Editing a nanobody against a Leisingera DUF5071 protein

The starting design was a nanobody that sat with its CDR2 against an acidic, helical face of a DUF5071 domain-containing protein from Leisingera, with CDR1 and CDR3 reaching the neighbouring loops. Every structure and binding outcome described here was computed, and none was measured.

Target sequence: MYLDVSVAGGTWYCDCMTPSFPTPQNKFNVQAVERALNHGSPPDGETISELLEWTQDENWPVAGPVTKLLSSFGRGVAPALIEVLGGDDSTWKHALLRGLVLQLEPDTWVLVEPAVRRLAEHPTDEEVREDVNTAAQKALAQHSNLSG

Starting nanobody: QVQLQESGGGLVQAGGSLRLSCAASGRTFSRYSMGWFRQAPGKEREFVATIRSFSGKAYYTDSVKGRFTISRDNAKNTVYLQMNSLKPDDTAVYYCAAPLRAPGRNVDPEDYDYWGQGTQVTVSS

A model of the two together, with the target as the first chain:
């Protein structure tokens, strides 16, 4: 435990034992992801967006570990994920649909499902060329199989 | 495939300001973390600043923190470097660079596949 050392009579509490959330420095920095798994508290939305960028290429050594880390944050991942799925980077969407989206817990999946359904049912021409619609259809099927 | 073209360099007095622009062409501008590097005569190319593609988070070398600001405008496919409080030591050719979908800090020139032709910045005392 560590006390806040405010100089002007402000807050007496300081969370100095919770260091800043570790993020990868490069695509090979898997140990930063291991430290993040042991961090003890979920990060803010800016940090989640930063981490999500490491899922852009499935071949990066950090991509798998980061996907596992992101899946552990629960509903907090949904806003950034929905933003990417609604954006214009079809290669990134395809990677997410094959990775993180398949690993979402039910409470998070409920939030993300409408974005995935649009990709499956009303894809753009580019999304079809990049197989985003097919990946989205598989994700829908996987998440529905838990009740079927 | 991305092509990068810098502009905005020139001669300026110490303490002055310049704004560099880097116009990018190509269908994937939004996918790249973008960076600025500089090379002074007789020295190796060194990292100045980078900005991430999605989060927009910026990183700076220590010697320019507080004086330089990197920003991007995806609608214009343009990245900017606002340089304030310029010093003679800032004199260099400034290069815009784009890594191939690498969001890290990207301080190593070898992480960048696409480079502009450079723009000269000269800061007189």
């Amino acid at each position: 435990m560590y006390l806040d050392v405010s100089v002007a009579g402000g807050t007496w509490y300081c969370d100095c034992m919770t260091p800043s959330f570790p993020t990868p420095q490069n695509k090979f920095n898997v140990q930063a992801v291991e430290r993040a798994l042991n961090h003890g508290s979920p990060p803010d939305g800016e940090t989640i967006s930063e981490l999500l960028e490491w899922t852009q290429d499935e071949n990066w050594p950090v991509a798998g570990p980061v996907t596992k880390l992101l899946s552990s944050f629960g509903r907090g991942v949904a806003p950034a994920l929905i933003e990417v799925l609604g954006g214009d980077d079809s290669t990134w969407k395809h990677a997410l649909l094959r990775g993180l989206v398949l690993q979402l817990e039910p409470d998070t999946w409920v939030l993300v499902e409408p974005a995935v359904r649009r990709l499956a049912e009303h894809p753009t021409d580019e999304e079809v060329r990049e197989d985003v619609n097919t990946a989205a259809q598989k994700a829908l099927a996987q998440h529905s199989n838990l009740s079927g | 495939q991305v092509q990068l073209q810098e502009s905005g360099g020139g001669l300026v007095q110490a303490g002055g300001s310049l704004r560099l622009s880097c116009a990018a062409s190509g269908r994937t501008f939004s996918r790249y973390s973008m960076g600025w590097f500089r090379q002074a005569p007789g020295k190796e190319r060194e990292f100045v600043a980078t900005i991430r593609s999605f989060s927009g988070k910026a990183y700076y070398t220590d010697s320019v923190k507080g004086r330089f600001t990197i920003s991007r405008d995806n609608a214009k496919n343009t990245v900017y470097l606002q340089m304030n409080s310029l010093k003679p030591d800032d004199t260099a050719v400034y290069y815009c660079a784009a890594p191939l979908r690498a969001p890290g800090r990207n301080v190593d020139p070898e992480d960048y596949d696409y480079w502009g032709q450079g723009t000269q910045v000269t800061v007189s005392s």

Numbering runs sequentially along each chain and follows no antibody scheme. In CDR2, Phe54 lay against the target's Ser49, Leu52, Glu53, Ala80, Glu83, Val84 and Trp92. Around it, the binder's Arg52, Ser55, Lys57 and Tyr59 made salt bridges or hydrogen bonds with the target's Glu50 or Glu53. In CDR1, Ser30 hydrogen-bonded to target Asp88, and Arg31 paired with target Asp89 and Glu126. CDR3 added a salt bridge from Arg101 to that same Asp89 and set Pro103 against the target's Glu53, Trp54 and Trp60. Each round edited the baseline, meaning the best design so far, and was compared with it.

The first round made F54L+S55D+Y59T in CDR2, and predicted binding was greatly reduced. The variant could not be placed reliably on the target. The edits shrank the ring at binder position 54, put a negative charge where Ser55 had bonded to target Glu53, and removed the tyrosine that reached target Glu50. Any of these could have hurt, and the starting design remained the baseline.

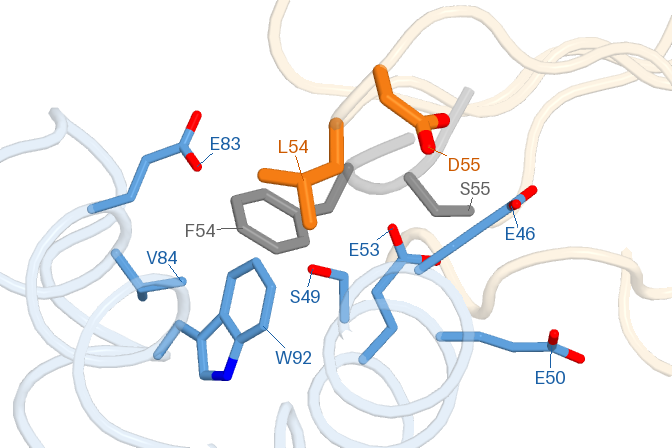
F54L and S55D near target Ser49, Glu50, Glu53 and Trp92, with old side chains in gray, new ones in orange and target residues in blue. Throughout, dashed lines are the polar contacts of just the one model drawn; only those that persist from model to model count as bonds in the text.

Next came G56L, also in CDR2, and the predicted effect was positive. Neither glycine nor leucine touched the target consistently, and the binder's Arg52 actually lost its salt bridge to target Glu53, so the contacts did not explain the gain. Replacing a flexible glycine may have steadied the loop. Leu56 was carried forward.

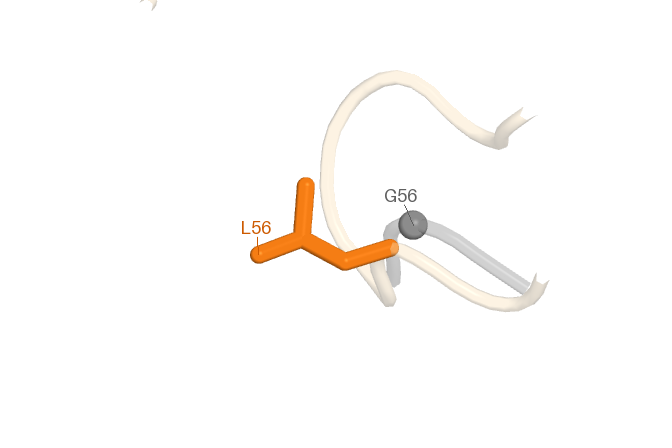
G56L, with no target residue near enough to be drawn.

With R52T+R105P+V107T in round three, predicted binding improved. In CDR2, Arg52 had rested against target Glu53, which the shorter threonine only grazed. In CDR3, position 105 traded a hydrogen bond to target Gln25 for a proline lying against that residue, while position 107 made no lasting contact before or after. Proline might have stiffened CDR3, but no single edit could be credited. All three entered the baseline.

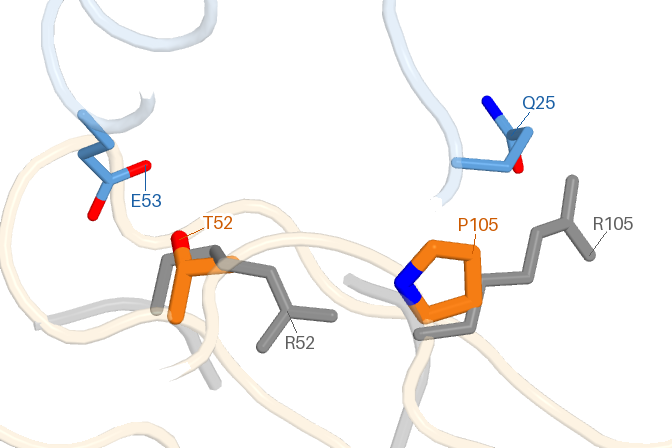
R105P and R52T with target Gln25 and Glu53.

Round four tried R101N in CDR3, which had a large negative predicted effect. The arginine had lain against target Trp60 and formed a salt bridge with target Asp89, and the short, neutral asparagine kept neither contact. The binder shifted, its Pro105 leaving target Gln25 and its Tyr59 gaining a hydrogen bond to target Glu50. Arginine's reach and charge both seemed to matter beside this acidic loop, and Arg101 stayed.

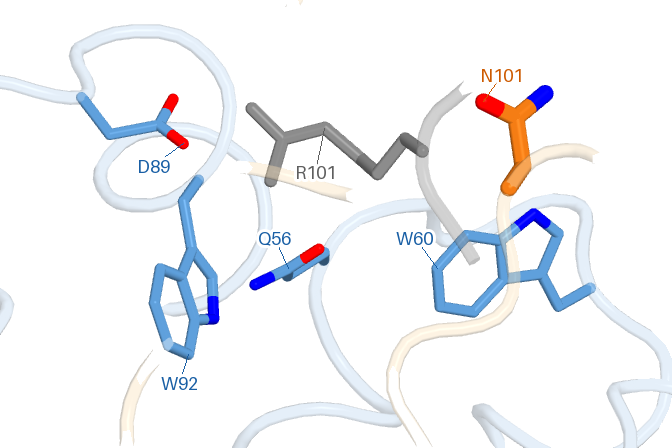
R101N with target Gln56, Trp60, Asp89 and Trp92.

The CDR2 edits F54N+K57V+Y59K followed, and predicted binding fell sharply. No dependable binding arrangement emerged. A small polar group had replaced Phe54 on a largely nonpolar patch of the target, and valine could not reproduce the salt bridge from binder Lys57 to target Glu50. Tyr59 had only brushed that glutamate by then. The first two edits were the likelier causes, though the round could not separate them, and all three were dropped.

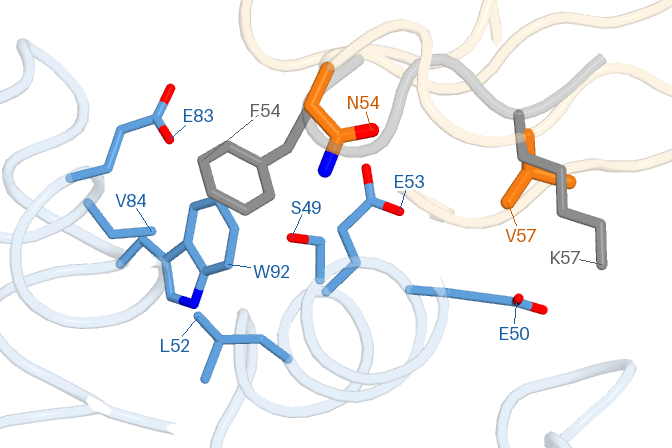
F54N and K57V laid onto the earlier design's pose, with target Glu50, Leu52, Glu53, Val84 and Trp92.

Round six combined S30N+F54L+S55Q, across CDR1 and CDR2, for a strongly negative predicted effect. Again the model could not settle on a placement. The binder's Ser30 had been in only marginal contact with target Asp88, whereas Phe54 and Ser55 were closely engaged around target Glu53. As in the first round, those two changed together, so leucine could not be judged on its own. The baseline was kept.

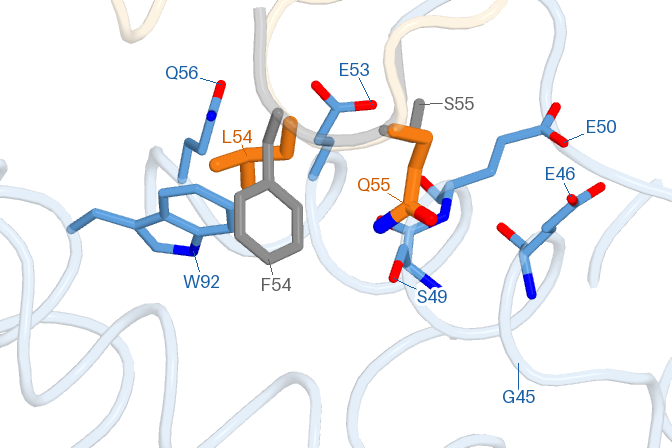
F54L and S55Q laid onto the earlier design's pose, with target Ser49, Glu50, Glu53 and Trp92.

In round seven, P99V in CDR3 improved predicted binding. Neither residue made a steady contact with the target, but other contacts rearranged. The binder's Ser30 regained its hydrogen bond to target Asp88, its Arg101 moved from target Trp60 to Thr91, and its Lys57 lay less closely against target Glu50 while keeping the salt bridge. The benefit was presumably indirect, perhaps through the way CDR3 was held. Val99 joined the baseline.

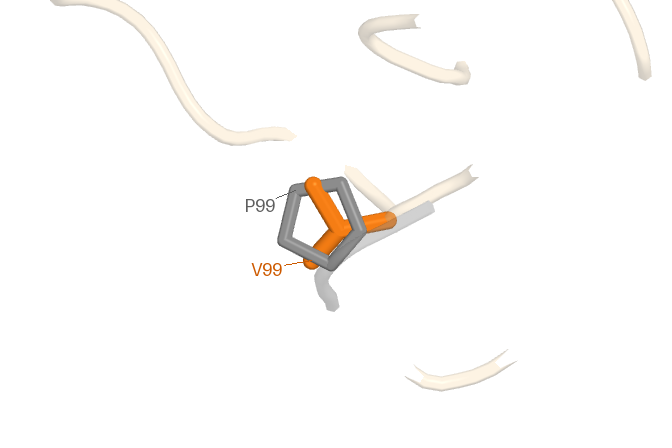
P99V, with no target residue within drawing distance.

Predicted binding was reduced by T52W, the CDR2 edit of round eight. In this baseline, Thr52 hydrogen-bonded to target Glu53. Tryptophan gave up that bond and spread across the target's Glu50, Glu53 and Trp54, while binder Ser53 gained a hydrogen bond to target Glu53 and binder Lys57 drew closer to target Glu50. The broader contact did not pay, possibly because a large ring covered carboxylates that prefer water or polar partners. Thr52 was retained.

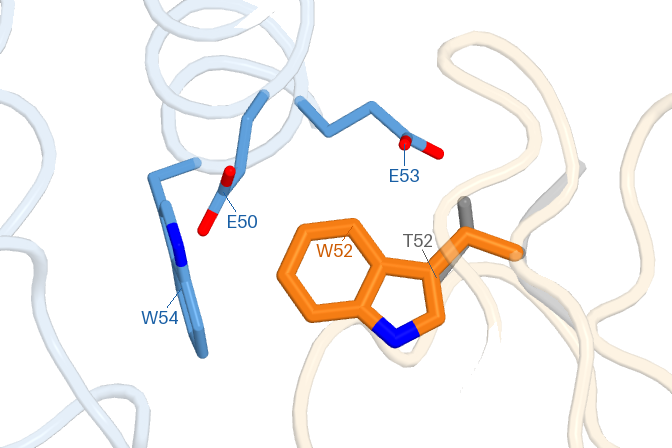
T52W with target Glu50, Glu53 and Trp54.

Round nine made P103V in CDR3, and the predicted effect was heavily negative. Valine touched the same target residues as proline, Glu53, Trp54 and Trp60, so the local contacts offered little explanation. Elsewhere, binder Ser53 lost its backbone hydrogen bond to target Glu53, and binder Pro105 came away from target Gln25. Proline probably supplied a backbone shape that valine could not hold. The edit was discarded.

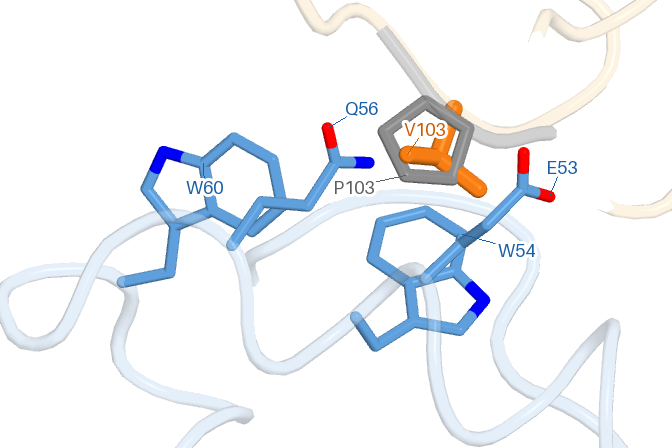
P103V with target Glu53, Trp54, Gln56 and Trp60.

After V99I in round ten, predicted binding was essentially unchanged. Isoleucine, like valine, stayed clear of the target, and this CDR3 position appeared to accept either branched side chain. The backbone hydrogen bond from binder Ser53 to target Glu53 disappeared here too, which suggested that losing it alone cost little. The baseline kept Val99.

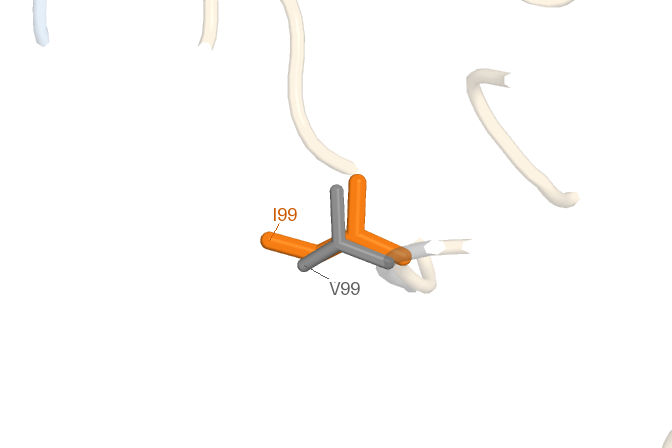
V99I, with no target residue close enough to show.

Round eleven tested S55R in CDR2 and greatly reduced predicted binding. The serine had sat against the target's Ser49 and Glu50 and bonded to its Glu53 through both backbone and side chain. Arginine hydrogen-bonded to target Ser49 and reached a new salt bridge with target Glu83, but the bonds to Glu53 were lost at binder positions 52, 53, 54 and 55. A favourable charge apparently could not make up for unseating the loop, so Ser55 stayed.

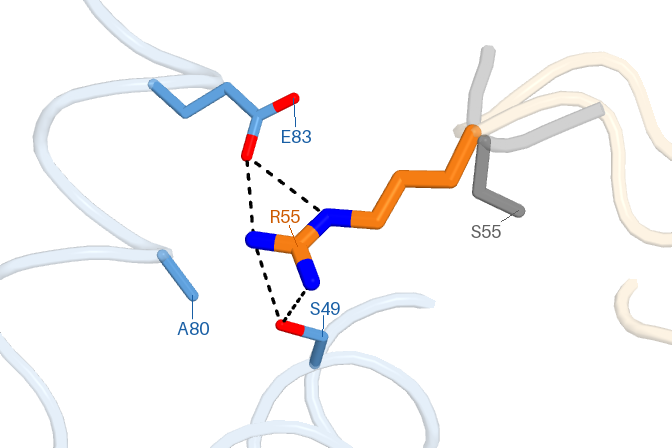
S55R with target Ser49, Ala80 and Glu83, the old binder laid onto the new pose.

For R31H+S55E+K57R, spanning CDR1 and CDR2, the predicted effect was large and negative. The binder's Arg31 had bonded to the backbone of target Asp88 and paired with target Glu126, whereas histidine merely grazed target Asp89. Binder Glu55 hardly met the like-charged target Glu53, and the salt bridge from position 57 switched from target Glu50 to Glu53. The binder shifted, gaining CDR3 contacts with the target's Gln25, Gln56 and Trp60 but losing hydrogen bonds from its own Ser30, Thr52 and Ser53. The cost could not be divided among the edits, and none was kept.

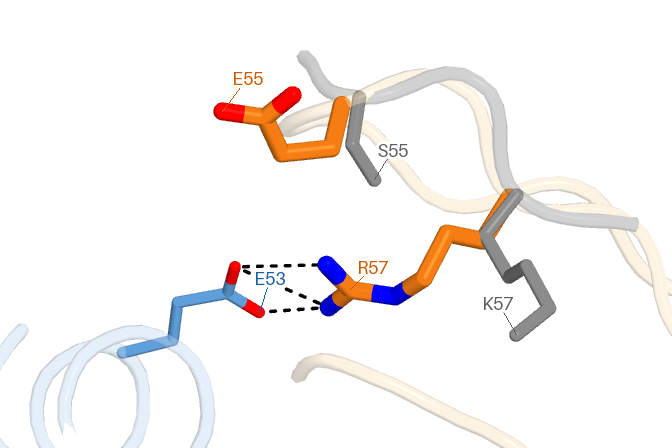
S55E and K57R with target Glu53, the old binder laid onto the new pose.

Round thirteen made P103Q in CDR3, and predicted binding was reduced. Glutamine kept only a faint touch on target Trp54, abandoning target Glu53 and Trp60. Its neighbours partly filled in, with binder Ala102 settling against target Glu53 and binder Arg101 moving from target Thr91 to Trp60. Glutamine cost less than valine had despite losing more local contact, which again suggested that proline's contribution went beyond nonpolar surface. Pro103 remained.

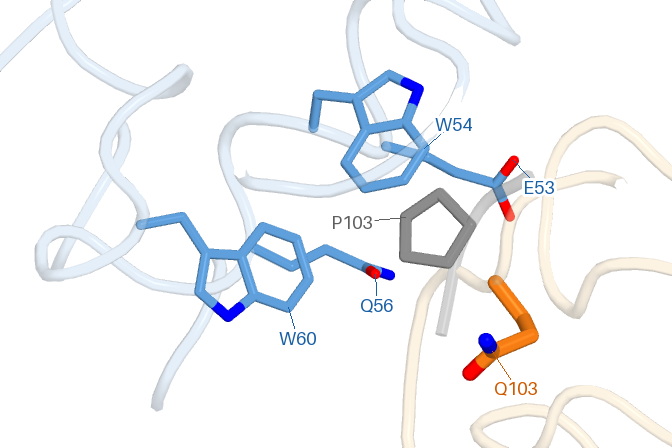
P103Q with target Glu53, Trp54, Gln56 and Trp60.

The CDR2 edit F54H came next, with a steep drop in predicted binding. Histidine kept the backbone hydrogen bond to target Glu53 and still met target Glu83, Val84 and Trp92, but it no longer touched the target's Ser49, Leu52 or Ala80. The binder's Ser30, Thr52 and Ser53 lost hydrogen bonds, although its Arg101 gained one to target Gln56. A smaller, more polar ring seemed a poor match for this patch, and the phenylalanine was kept.

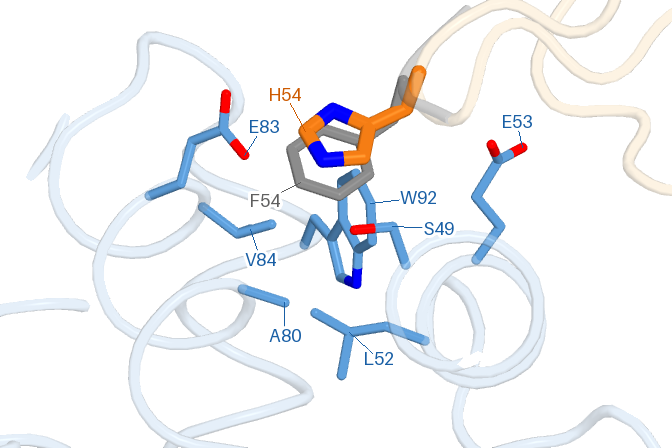
F54H with target Leu52, Glu53, Ala80, Val84 and Trp92.

In round fifteen, S55T had a strongly negative predicted effect. Threonine preserved the serine's bonds to target Glu53 and its contact with target Ser49 and Glu50, and it also pressed against Glu53. Binder Phe54 lost touch with target Ala80, and binder Ser53 lost its backbone bond. These small changes did not fully explain so large a loss, but together with the arginine result they suggested that even an extra methyl group crowded this position. The baseline held.

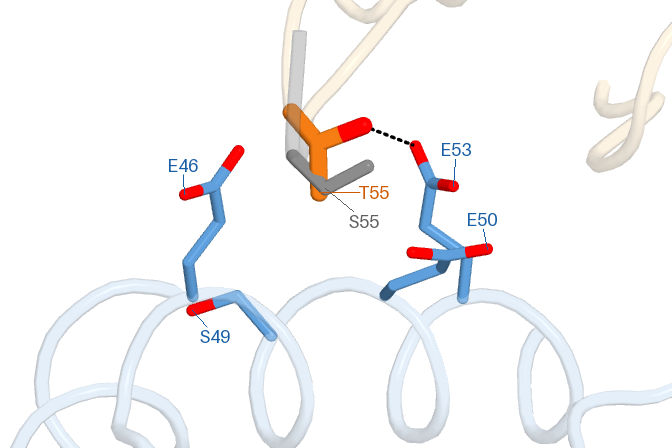
S55T with target Glu46, Ser49, Glu50 and Glu53.

Round sixteen made F54P, and predicted binding was greatly reduced. Proline touched only the target's Glu53 and Trp92 and, having no backbone amide hydrogen, lost the bond to Glu53. The binder shifted and shed the hydrogen bonds of its Ser30, Thr52 and Ser53. A salt bridge from binder Arg31 to target Asp89 and a contact between binder Arg101 and target Trp60 did not compensate. As with histidine, poor filling of the patch was a likely cause, and the edit was dropped.

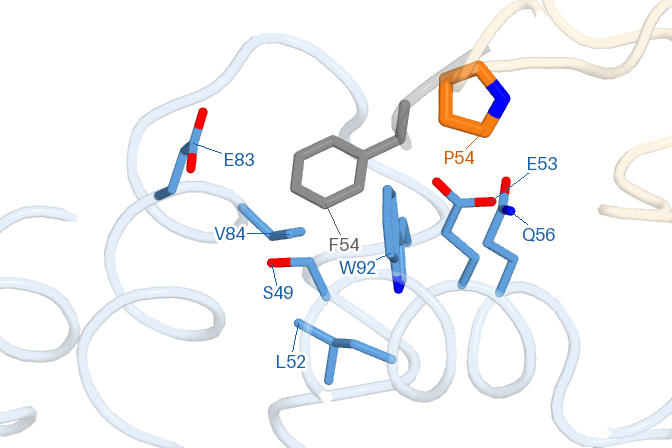
F54P with target Leu52, Glu53, Val84 and Trp92.

The best design overall was therefore the baseline from round seven, carrying R52T+G56L+P99V+R105P+V107T. Its predicted binding was greatly improved over the start, and its interface was modelled with confidence.

Final nanobody: QVQLQESGGGLVQAGGSLRLSCAASGRTFSRYSMGWFRQAPGKEREFVATITSFSLKAYYTDSVKGRFTISRDNAKNTVYLQMNSLKPDDTAVYYCAAVLRAPGPNTDPEDYDYWGQGTQVTVSS

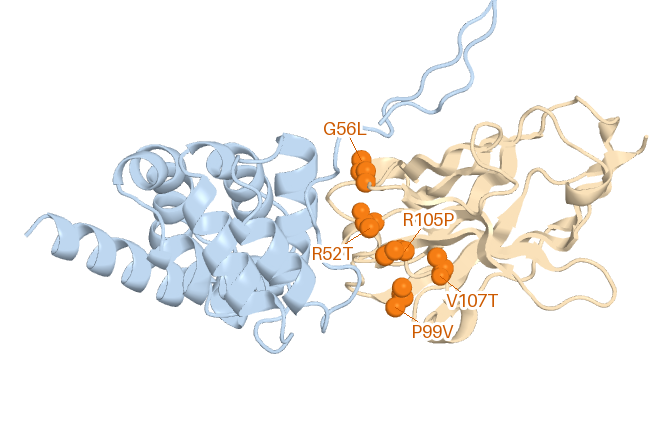
The whole final complex, with the target in pale blue, the binder in pale orange and the side chains that differ from the start as orange spheres.

For this target, the predictions favor a CDR2 seated closely around target Glu53. Binder position 54 wants a large nonpolar ring, phenylalanine, against the target's Leu52, Ala80, Val84 and Trp92. Position 55 wants serine, and position 52 is better served by a small hydrogen-bonding threonine than by tryptophan. In CDR3, the predictions favor arginine at 101 for target Asp89, and proline at 103 against target Trp54 and Trp60. The binder's Arg31 and Lys57 suit target Glu126 and Glu50, respectively, though neither was tested alone.

The changes to avoid are a smaller or more polar residue at binder position 54, anything larger than serine at 55, a short neutral residue at 101 and the loss of proline at 103. The predicted gains that could be traced to single edits came from leucine at 56 and valine at 99, neither of which steadily touched the target. The predictions thus favor preserving the central contacts and varying the loop positions that support them.